User: The target is a bacterial protein of the aspartate/glutamate racemase family: MLISGLNKKARSITKVGLLGTKFTMEQDFYKKRLLVEHNIETIIPEPDDIDTIHKIIFKELVFGTIKEESKKAYLRIIDKLMIRGAQGVILGCTEIPLLINEENCMVPVFDTTYLHEEQAVKLALK

The starting design is an 83-residue minibinder: SITKAILEFFKRHFPDLGDEFAEAVEFVEETDNEELLEAFAKFAEFFEFYRDDDDFPDEKVRKVMRRRARRLLNLVEKYKKRA

Co-folded model of the target and the binder:
Amino acid sequence: MLISGLNKKARSITKVGLLGTKFTMEQDFYKKRLLVEHNIETIIPEPDDIDTIHKIIFKELVFGTIKEESKKAYLRIIDKLMIRGAQGVILGCTEIPLLINEENCMVPVFDTTYLHEEQAVKLALK
Amino acid sequence: SITKAILEFFKRHFPDLGDEFAEAVEFVEETDNEELLEAFAKFAEFFEFYRDDDDFPDEKVRKVMRRRARRLLNLVEKYKKRA
Repeated sequence: MLISGLNKKARSITKVGLLGTKFTMEQDFYKKRLLVEHNIETIIPEPDDIDTIHKIIFKELVFGTIKEESKKAYLRIIDKLMIRGAQGVILGCTEIPLLINEENCMVPVFDTTYLHEEQAVKLALK
Repeated sequence: SITKAILEFFKRHFPDLGDEFAEAVEFVEETDNEELLEAFAKFAEFFEFYRDDDDFPDEKVRKVMRRRARRLLNLVEKYKKRA
């Protein structure tokens, strides 16, 4: 349902950017699942931008702090991902939607609920 | 180990959750459940980010630690019911 919702909303999407904590962005399992099961390639920001996203999550967003500078930094990083071919972004942290949403982002935005519920069912069947 | 440090931290700072949290971590360590492993890893990542701050743990970090610990406990309970 959640991953199929991603495919239904964006019929032609074959590449997405992934934003989250550093651990989330650097882990292979989201990339492998999307590629193998849905033919969607996942890219992540450059290392310095990964650090920026990570710090903003833990210094600001987890406390509910919304800064315009941080929003602009996230949008700039998303623009770089779009230049690299991303057609949408997955928000792999529940706090990022406080900063980035469909109103301020030029590409489709998908939150973590698209990934976790199907993953949980799949792991429970192992 | 980071896991041991986290458990000692919880015993000291969140005694109301200490035993429940320790049991949940034991369940996570013995599972191949990727969502549980990821949830604990993200929790440990938050702990690692702040553990070396001079004022660790200040009140706002303590509130976030408790909230995230409760989320992890709820997720473990959900999977225990399905197992």

Where do they meet?

Reply: The binder's third and fourth helices face a site that includes the target's helical residues F23, T24, Y30, H54, F58, V62 and F63, along with T21 and G92 to E95 in loops. The structures and every effect on binding are computed predictions, with nothing measured. Each design is compared with its parent, the best design so far, and edits are always to the binder.

User: What does E38→P do?

Reply: It is predicted to be severely damaging. E38, in helix 3, rests against the target's F23 and Y30 and hydrogen bonds to Y30. The variant has no reliable placement on the target. Proline cannot make that bond and may also distort the helix.

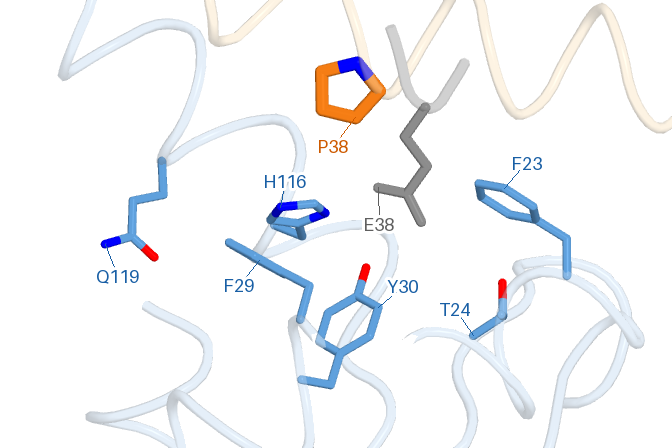
E38→P near the target's F23, T24 and Y30, with the old side chain gray, the new one orange and target residues blue. Each close-up shows one of several predicted models, with close polar atoms joined by dashes; only those that persist from model to model count as bonds in the text.

User: And E38→V with V61→F?

Reply: This pair is also predicted to be very damaging, and the pose becomes uncertain. Valine cannot hydrogen bond to the target's Y30, while phenylalanine adds bulk where V61, in helix 4, meets the target's F63. Either could be responsible.

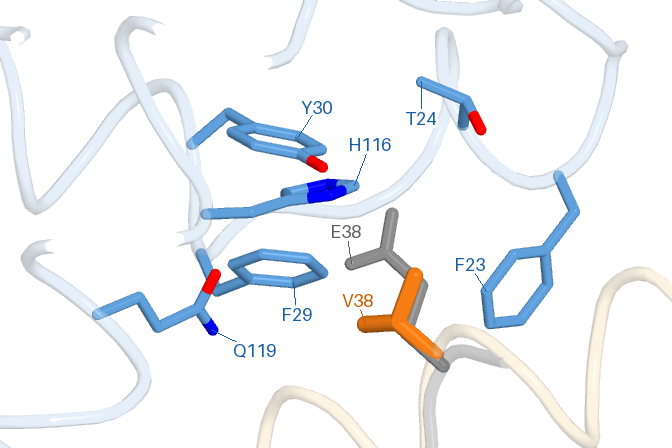
E38→V, overlaid on the parent's pose, beside the target's F23, T24 and Y30.

User: How about Y50→R and R68→K?

Reply: The prediction is heavy damage. Y50, in helix 3, lies against the target's F58 and F63 and bonds to the F58 backbone, while R68, in helix 4, forms a salt bridge with the target's E95. No clear pose remains. Arginine may suit the aromatic patch poorly, or lysine may fall short of E95.

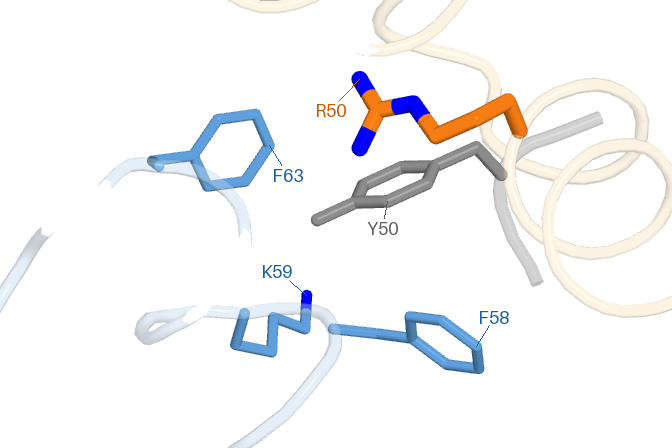
Y50→R, overlaid on the parent's pose, with the target's F58, K59 and F63.

User: What if the only edit is E45→D?

Reply: That is predicted to be highly damaging. E45, in helix 3, hydrogen bonds to the target's T21 and the backbone of K22 and F23, and packs against F23, H54 and F58. With aspartate the binder finds no dependable position. The charge is unchanged, so the shorter reach is the likely problem.

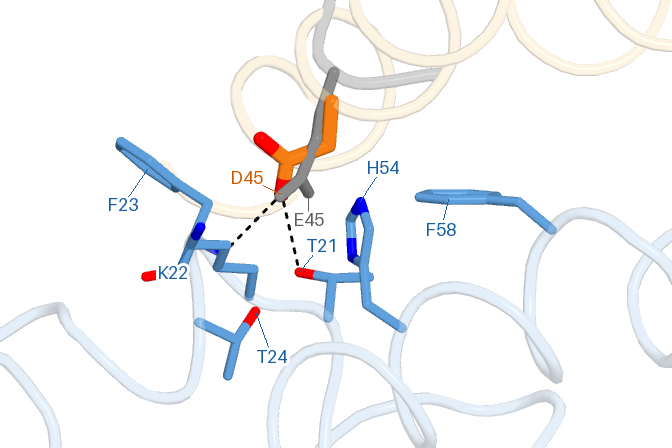
E45→D among the target's T21, K22, F23, H54 and F58.

User: E45→S together with Y79→W?

Reply: These are predicted to be damaging, though less drastically. Serine is probably too short for the bonds E45 makes, and Y79, in helix 4, only grazes the target's A120. The pose is uncertain, and the two effects cannot be separated.

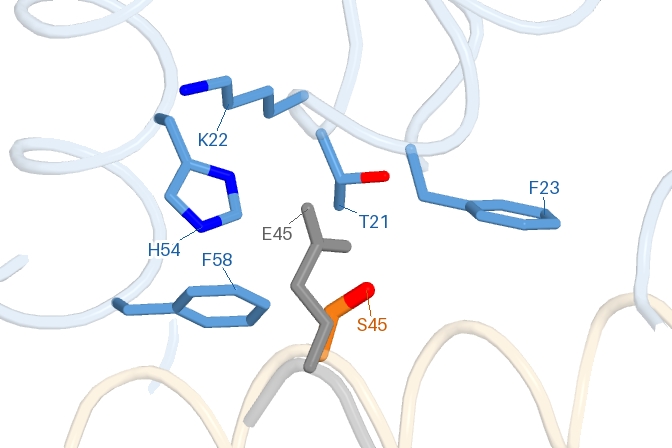
E45→S facing the target's T21, K22 and F23.

User: Suppose E45→S comes with Y50→Q.

Reply: That combination is predicted to be severely damaging. It gives up both the carboxylate by the target's T21 and the ring against F58 and F63, and no settled pose emerges. The larger drop hints that Y50 matters, although the previous design also altered position 79.

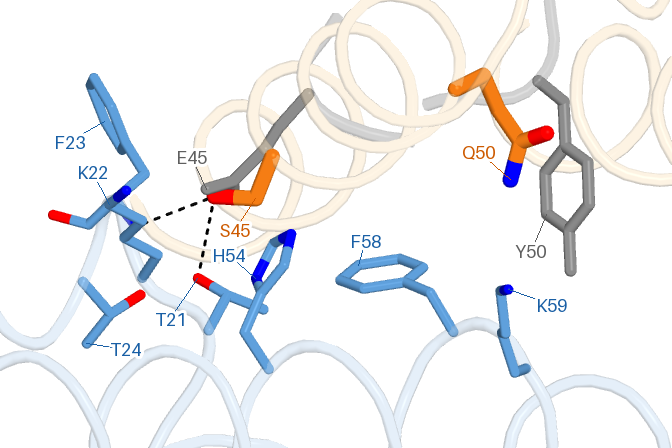
E45→S and Y50→Q with the target's T21, F23, F58 and K59.

User: What about E35→Y, E38→L, Y50→L and R68→S at once?

Reply: Together they are predicted to be very damaging, leaving the placement unresolved. E35, in helix 3, only brushes the target's H116 and A120. The other edits remove the groups that bond to the target's Y30, F58 backbone and E95, so several explanations are possible.

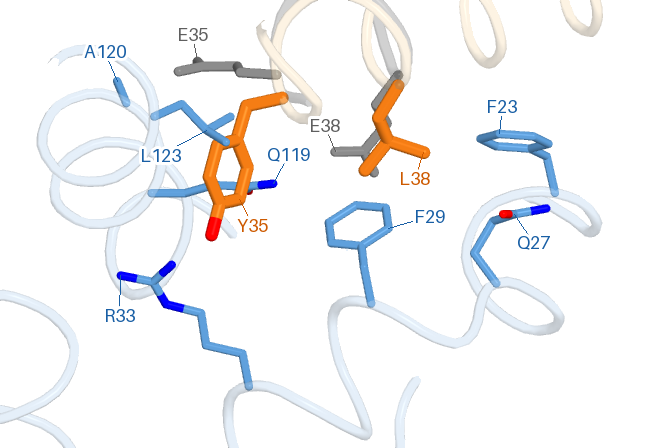
E35→Y and E38→L, overlaid on the parent's pose, near the target's F23, F29, R33 and A120.

User: How does A41→G fare?

Reply: It is predicted to be advantageous, and this design becomes the parent. A41, in helix 3, packs against the target's F23, whereas glycine hardly touches it. Glycine usually destabilizes a helix, but here removing the methyl group may let the binder settle more comfortably around the ring.

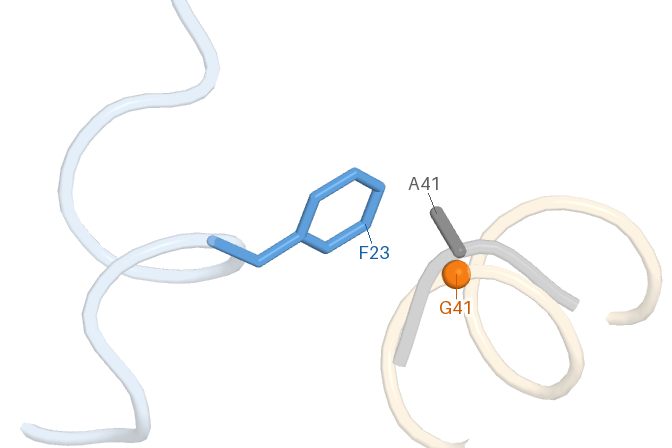
A41→G opposite the target's F23.

User: What happens with E34→R and E45→I?

Reply: The pair is predicted to be strongly damaging. In the parent, E34 of helix 3 lies against the target's F29 and forms a salt bridge with R33, which arginine would be expected to repel. Isoleucine cannot make the hydrogen bonds of E45. With no trustworthy pose, both remain suspects.

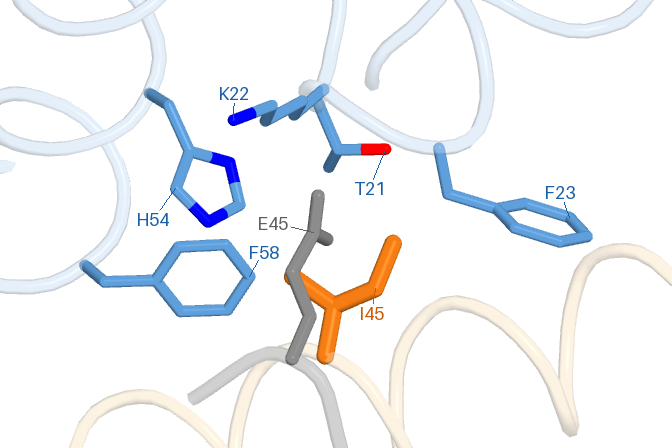
E45→I beside the target's T21, F23, H54 and F58.

User: And E45→S by itself?

Reply: Alone, it is predicted to be damaging. Serine still touches the target's F58, but loses the bonds to T21 and the K22 and F23 backbone, along with the packing on F23 and H54. This suggests that the site needs glutamate's reach.

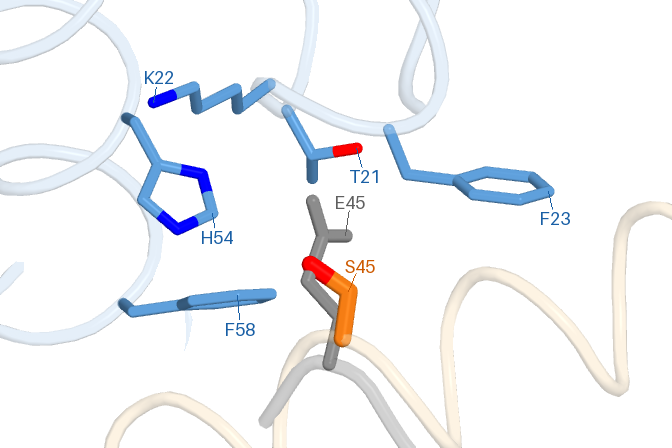
E45→S with the target's T21, K22, F23, H54 and F58.

User: What does E35→K do?

Reply: It is predicted to be highly damaging. Lysine packs against the target's H116, which glutamate only skims, so the contacts do not explain the loss. Reversing the charge may be unfavorable here, but that is a guess.

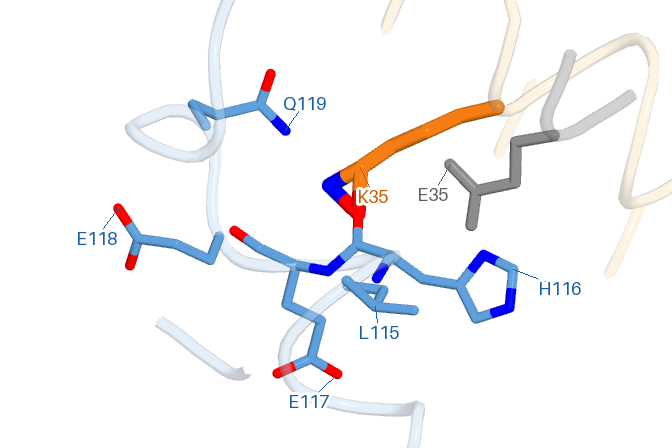
E35→K near the target's L115, H116 and Q119.

User: How about E38→Q, K42→M, V61→I and R71→H?

Reply: This set is predicted to be advantageous, and all of it enters the new parent. Q38 keeps the bonds that E38 makes in the parent to the target's T24 and Y30, loses the packing on F23, and gains a bond to the G92 backbone. An amide can donate to a backbone carbonyl, which a charged carboxylate cannot.

Nearby in helix 3, M42 gives up the bond from K42 to G92 and packs on the target's T21 and C93. In helix 4, I61 rests on the target's F63, which V61 by now only grazes, and H71 loses arginine's faint contact with T94 and E95. No single edit can be credited.

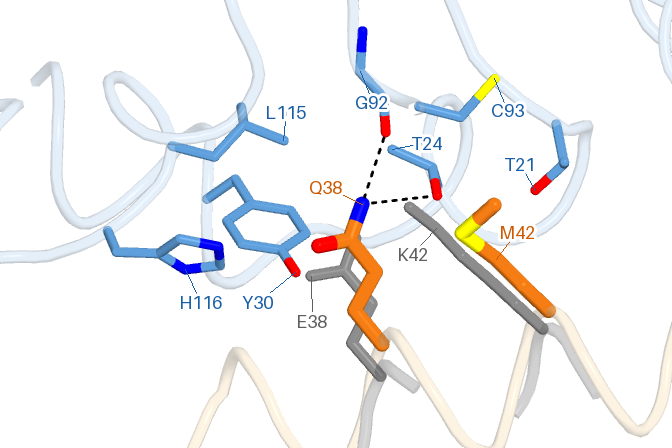
E38→Q and K42→M among the target's T21, T24, Y30, G92 and C93.

User: What does E45→D do in this parent?

Reply: Again it is predicted to be severely damaging. Aspartate keeps the bond to the target's T21 and the packing on F23, H54 and F58, but misses the backbone of K22 and F23, which points to those bonds as important. The contacts do not explain why serine, which loses more, costs less in the earlier parent.

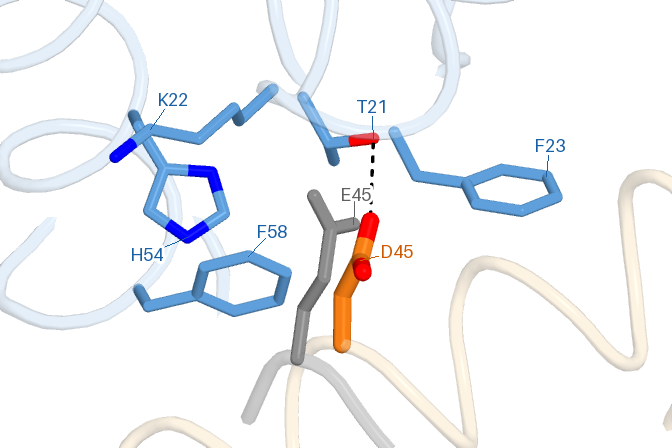
E45→D next to the target's T21, K22 and F23.

User: And G41→P with F46→M?

Reply: The prediction is that they are damaging. P41 restores packing on the target's F23, and M46, in helix 3, touches F58 as phenylalanine does. The binder's V64 gains contact with the target's V62, while Q38 trades its bonds to T24 and G92 for one to Q27. Proline may shift the helix, though its effect is not isolated.

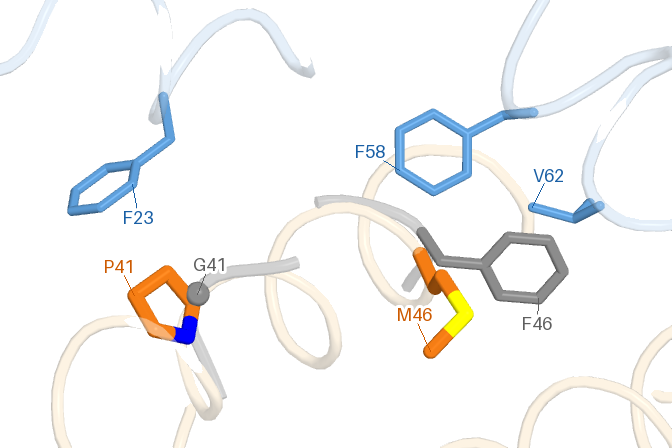
G41→P and F46→M with the target's F23, F58 and V62.

User: What about E45→K and F46→L?

Reply: Heavy damage is predicted, with no convincing pose. Lysine puts a positive hydrogen bond donor where glutamate accepts bonds from the target's K22 and F23 backbone, and leucine removes a ring beside F58. The other results at position 45 make lysine the likelier cause.

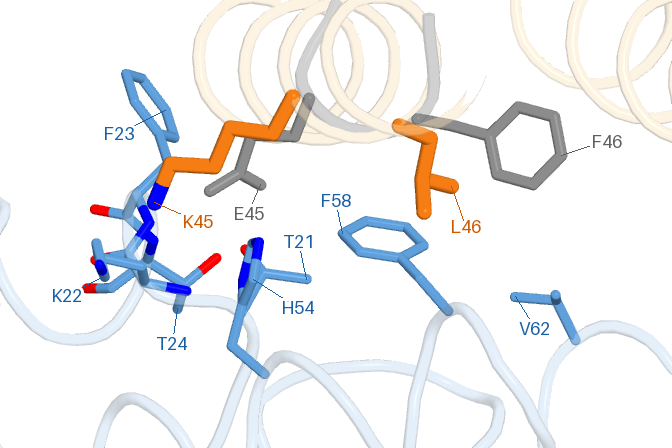
E45→K and F46→L, overlaid on the parent's pose, by the target's T21, F23, F58 and V62.

User: How do E34→K, E45→A, F49→Y and R67→N fare together?

Reply: They are predicted to be very damaging, and the placement is unreliable. Lysine forfeits the salt bridge to the target's R33, and alanine cannot make the bonds of E45. Tyrosine adds a hydroxyl where F49, in helix 3, nestles among the target's H54, K55, F58 and K59. Asparagine shortens R67, which bonds from helix 4 to the target's V62 backbone. Their shares are unknown.

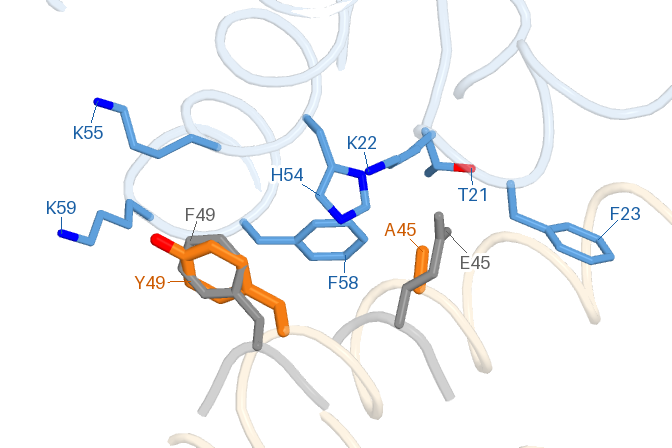
E45→A and F49→Y with the target's T21, F23, H54, K55, F58 and K59.

User: What does P57→M do?

Reply: It is predicted to be damaging. Neither residue at this loop position holds a steady contact with the target, yet the binder's Q38 loses its bond to the target's G92 backbone. Proline's rigidity may help position the helices on either side.

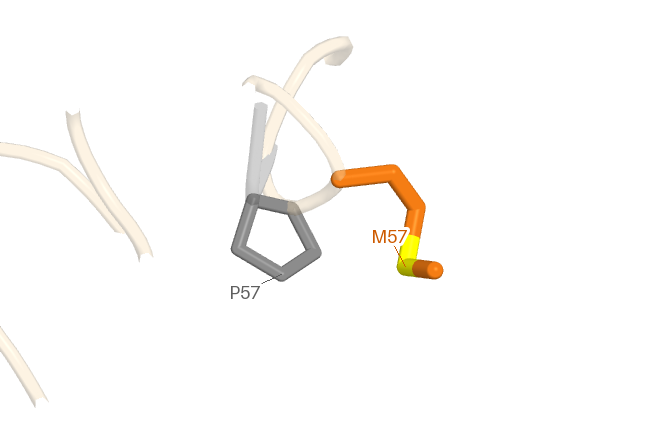
P57→M, with the old binder overlaid on the new pose and no target residue close enough to draw.

User: And M42→E with H71→R?

Reply: These are predicted to be advantageous, and both pass into the parent. E42 keeps the packing on the target's T21, lets go of C93 and adds a hydrogen bond to T24. R71, the starting residue restored, bonds to the target's T94, where histidine has no lasting contact. Long polar side chains plausibly suit these threonine hydroxyls, but either edit could supply the gain.

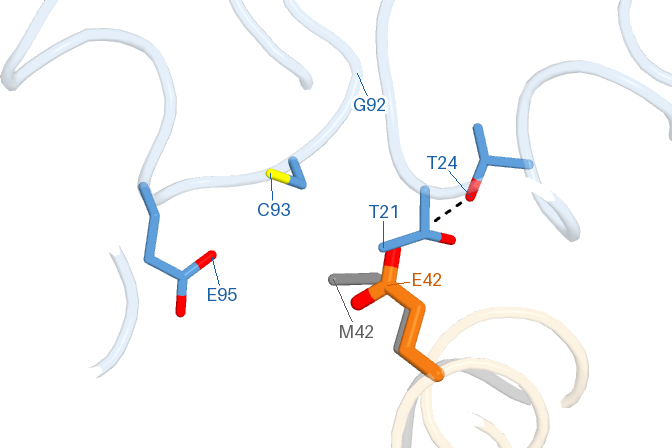
M42→E near the target's T21, T24, G92 and C93.

User: What happens with E34→D and V64→F?

Reply: The pair is predicted to be strongly damaging. D34 still touches the target's F29 but loses the salt bridge to R33. In helix 4, F64 packs on the target's V62 instead of F63. The binder's Q38 also loses the bond and packing it has with the target's H116 in this parent. Shorter reach, extra bulk or both may be responsible.

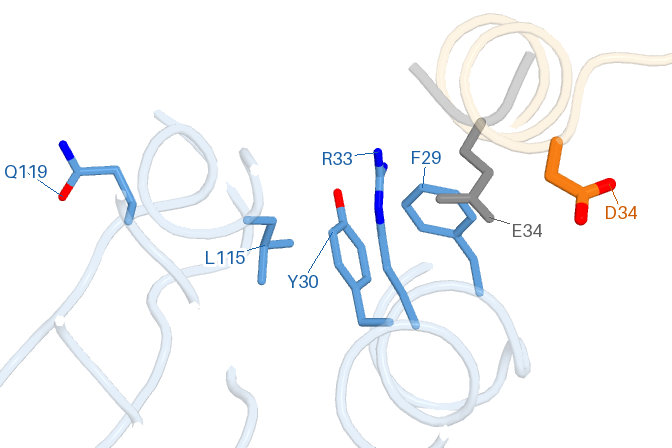
E34→D beside the target's F29, Y30 and R33.

User: Which design is best overall?

Reply: The one produced by M42→E and H71→R, which is predicted to bind far better than the start. Its net edits are E38→Q, A41→G, K42→E and V61→I, and its modelled interface is confident.

Its sequence is: SITKAILEFFKRHFPDLGDEFAEAVEFVEETDNEELLQAFGEFAEFFEFYRDDDDFPDEKIRKVMRRRARRLLNLVEKYKKRA

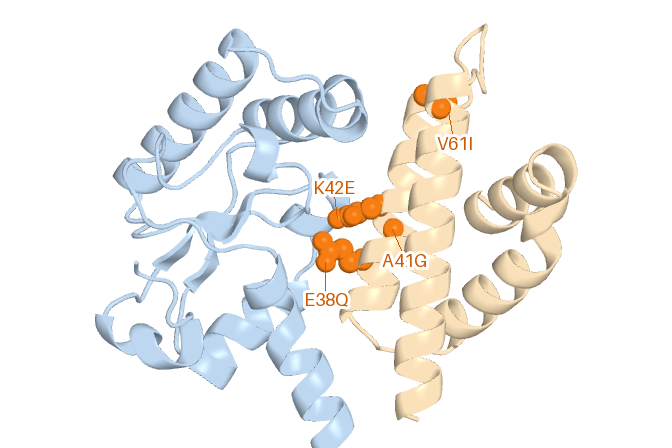
The final complex, with the target pale blue, the binder pale orange and side chains that differ from the start as orange spheres.

User: So what does this target want from a binder?

Reply: The predictions most clearly favor glutamate at binder position 45, long enough to reach the target's T21 and the backbone of K22 and F23. Around it they favor glycine at 41, leaving room for F23, and polar Q38 and E42 bonding to T24, with Q38 also reaching Y30, G92 and H116.

The target's F58 and F63 patch is covered by the binder's aromatic F46, F49 and Y50, with medium-sized I61 and V64 and the chain of K60 against F63. At the edges, the binder's E34 pairs with R33, and its R67, R68 and R71 reach the V62 backbone, E95 and T94. Support for these positions, and for Q38 and E42, comes mainly from contacts and combined edits.

The predictions argue against replacing E45, even with aspartate, and against proline at 38, lysine at 35 or methionine in place of the loop's P57. Less certainly, they disfavor shortening or reversing the charge of E34, proline at 41, removing the ring at 46 or 50, and phenylalanine at 61 or 64.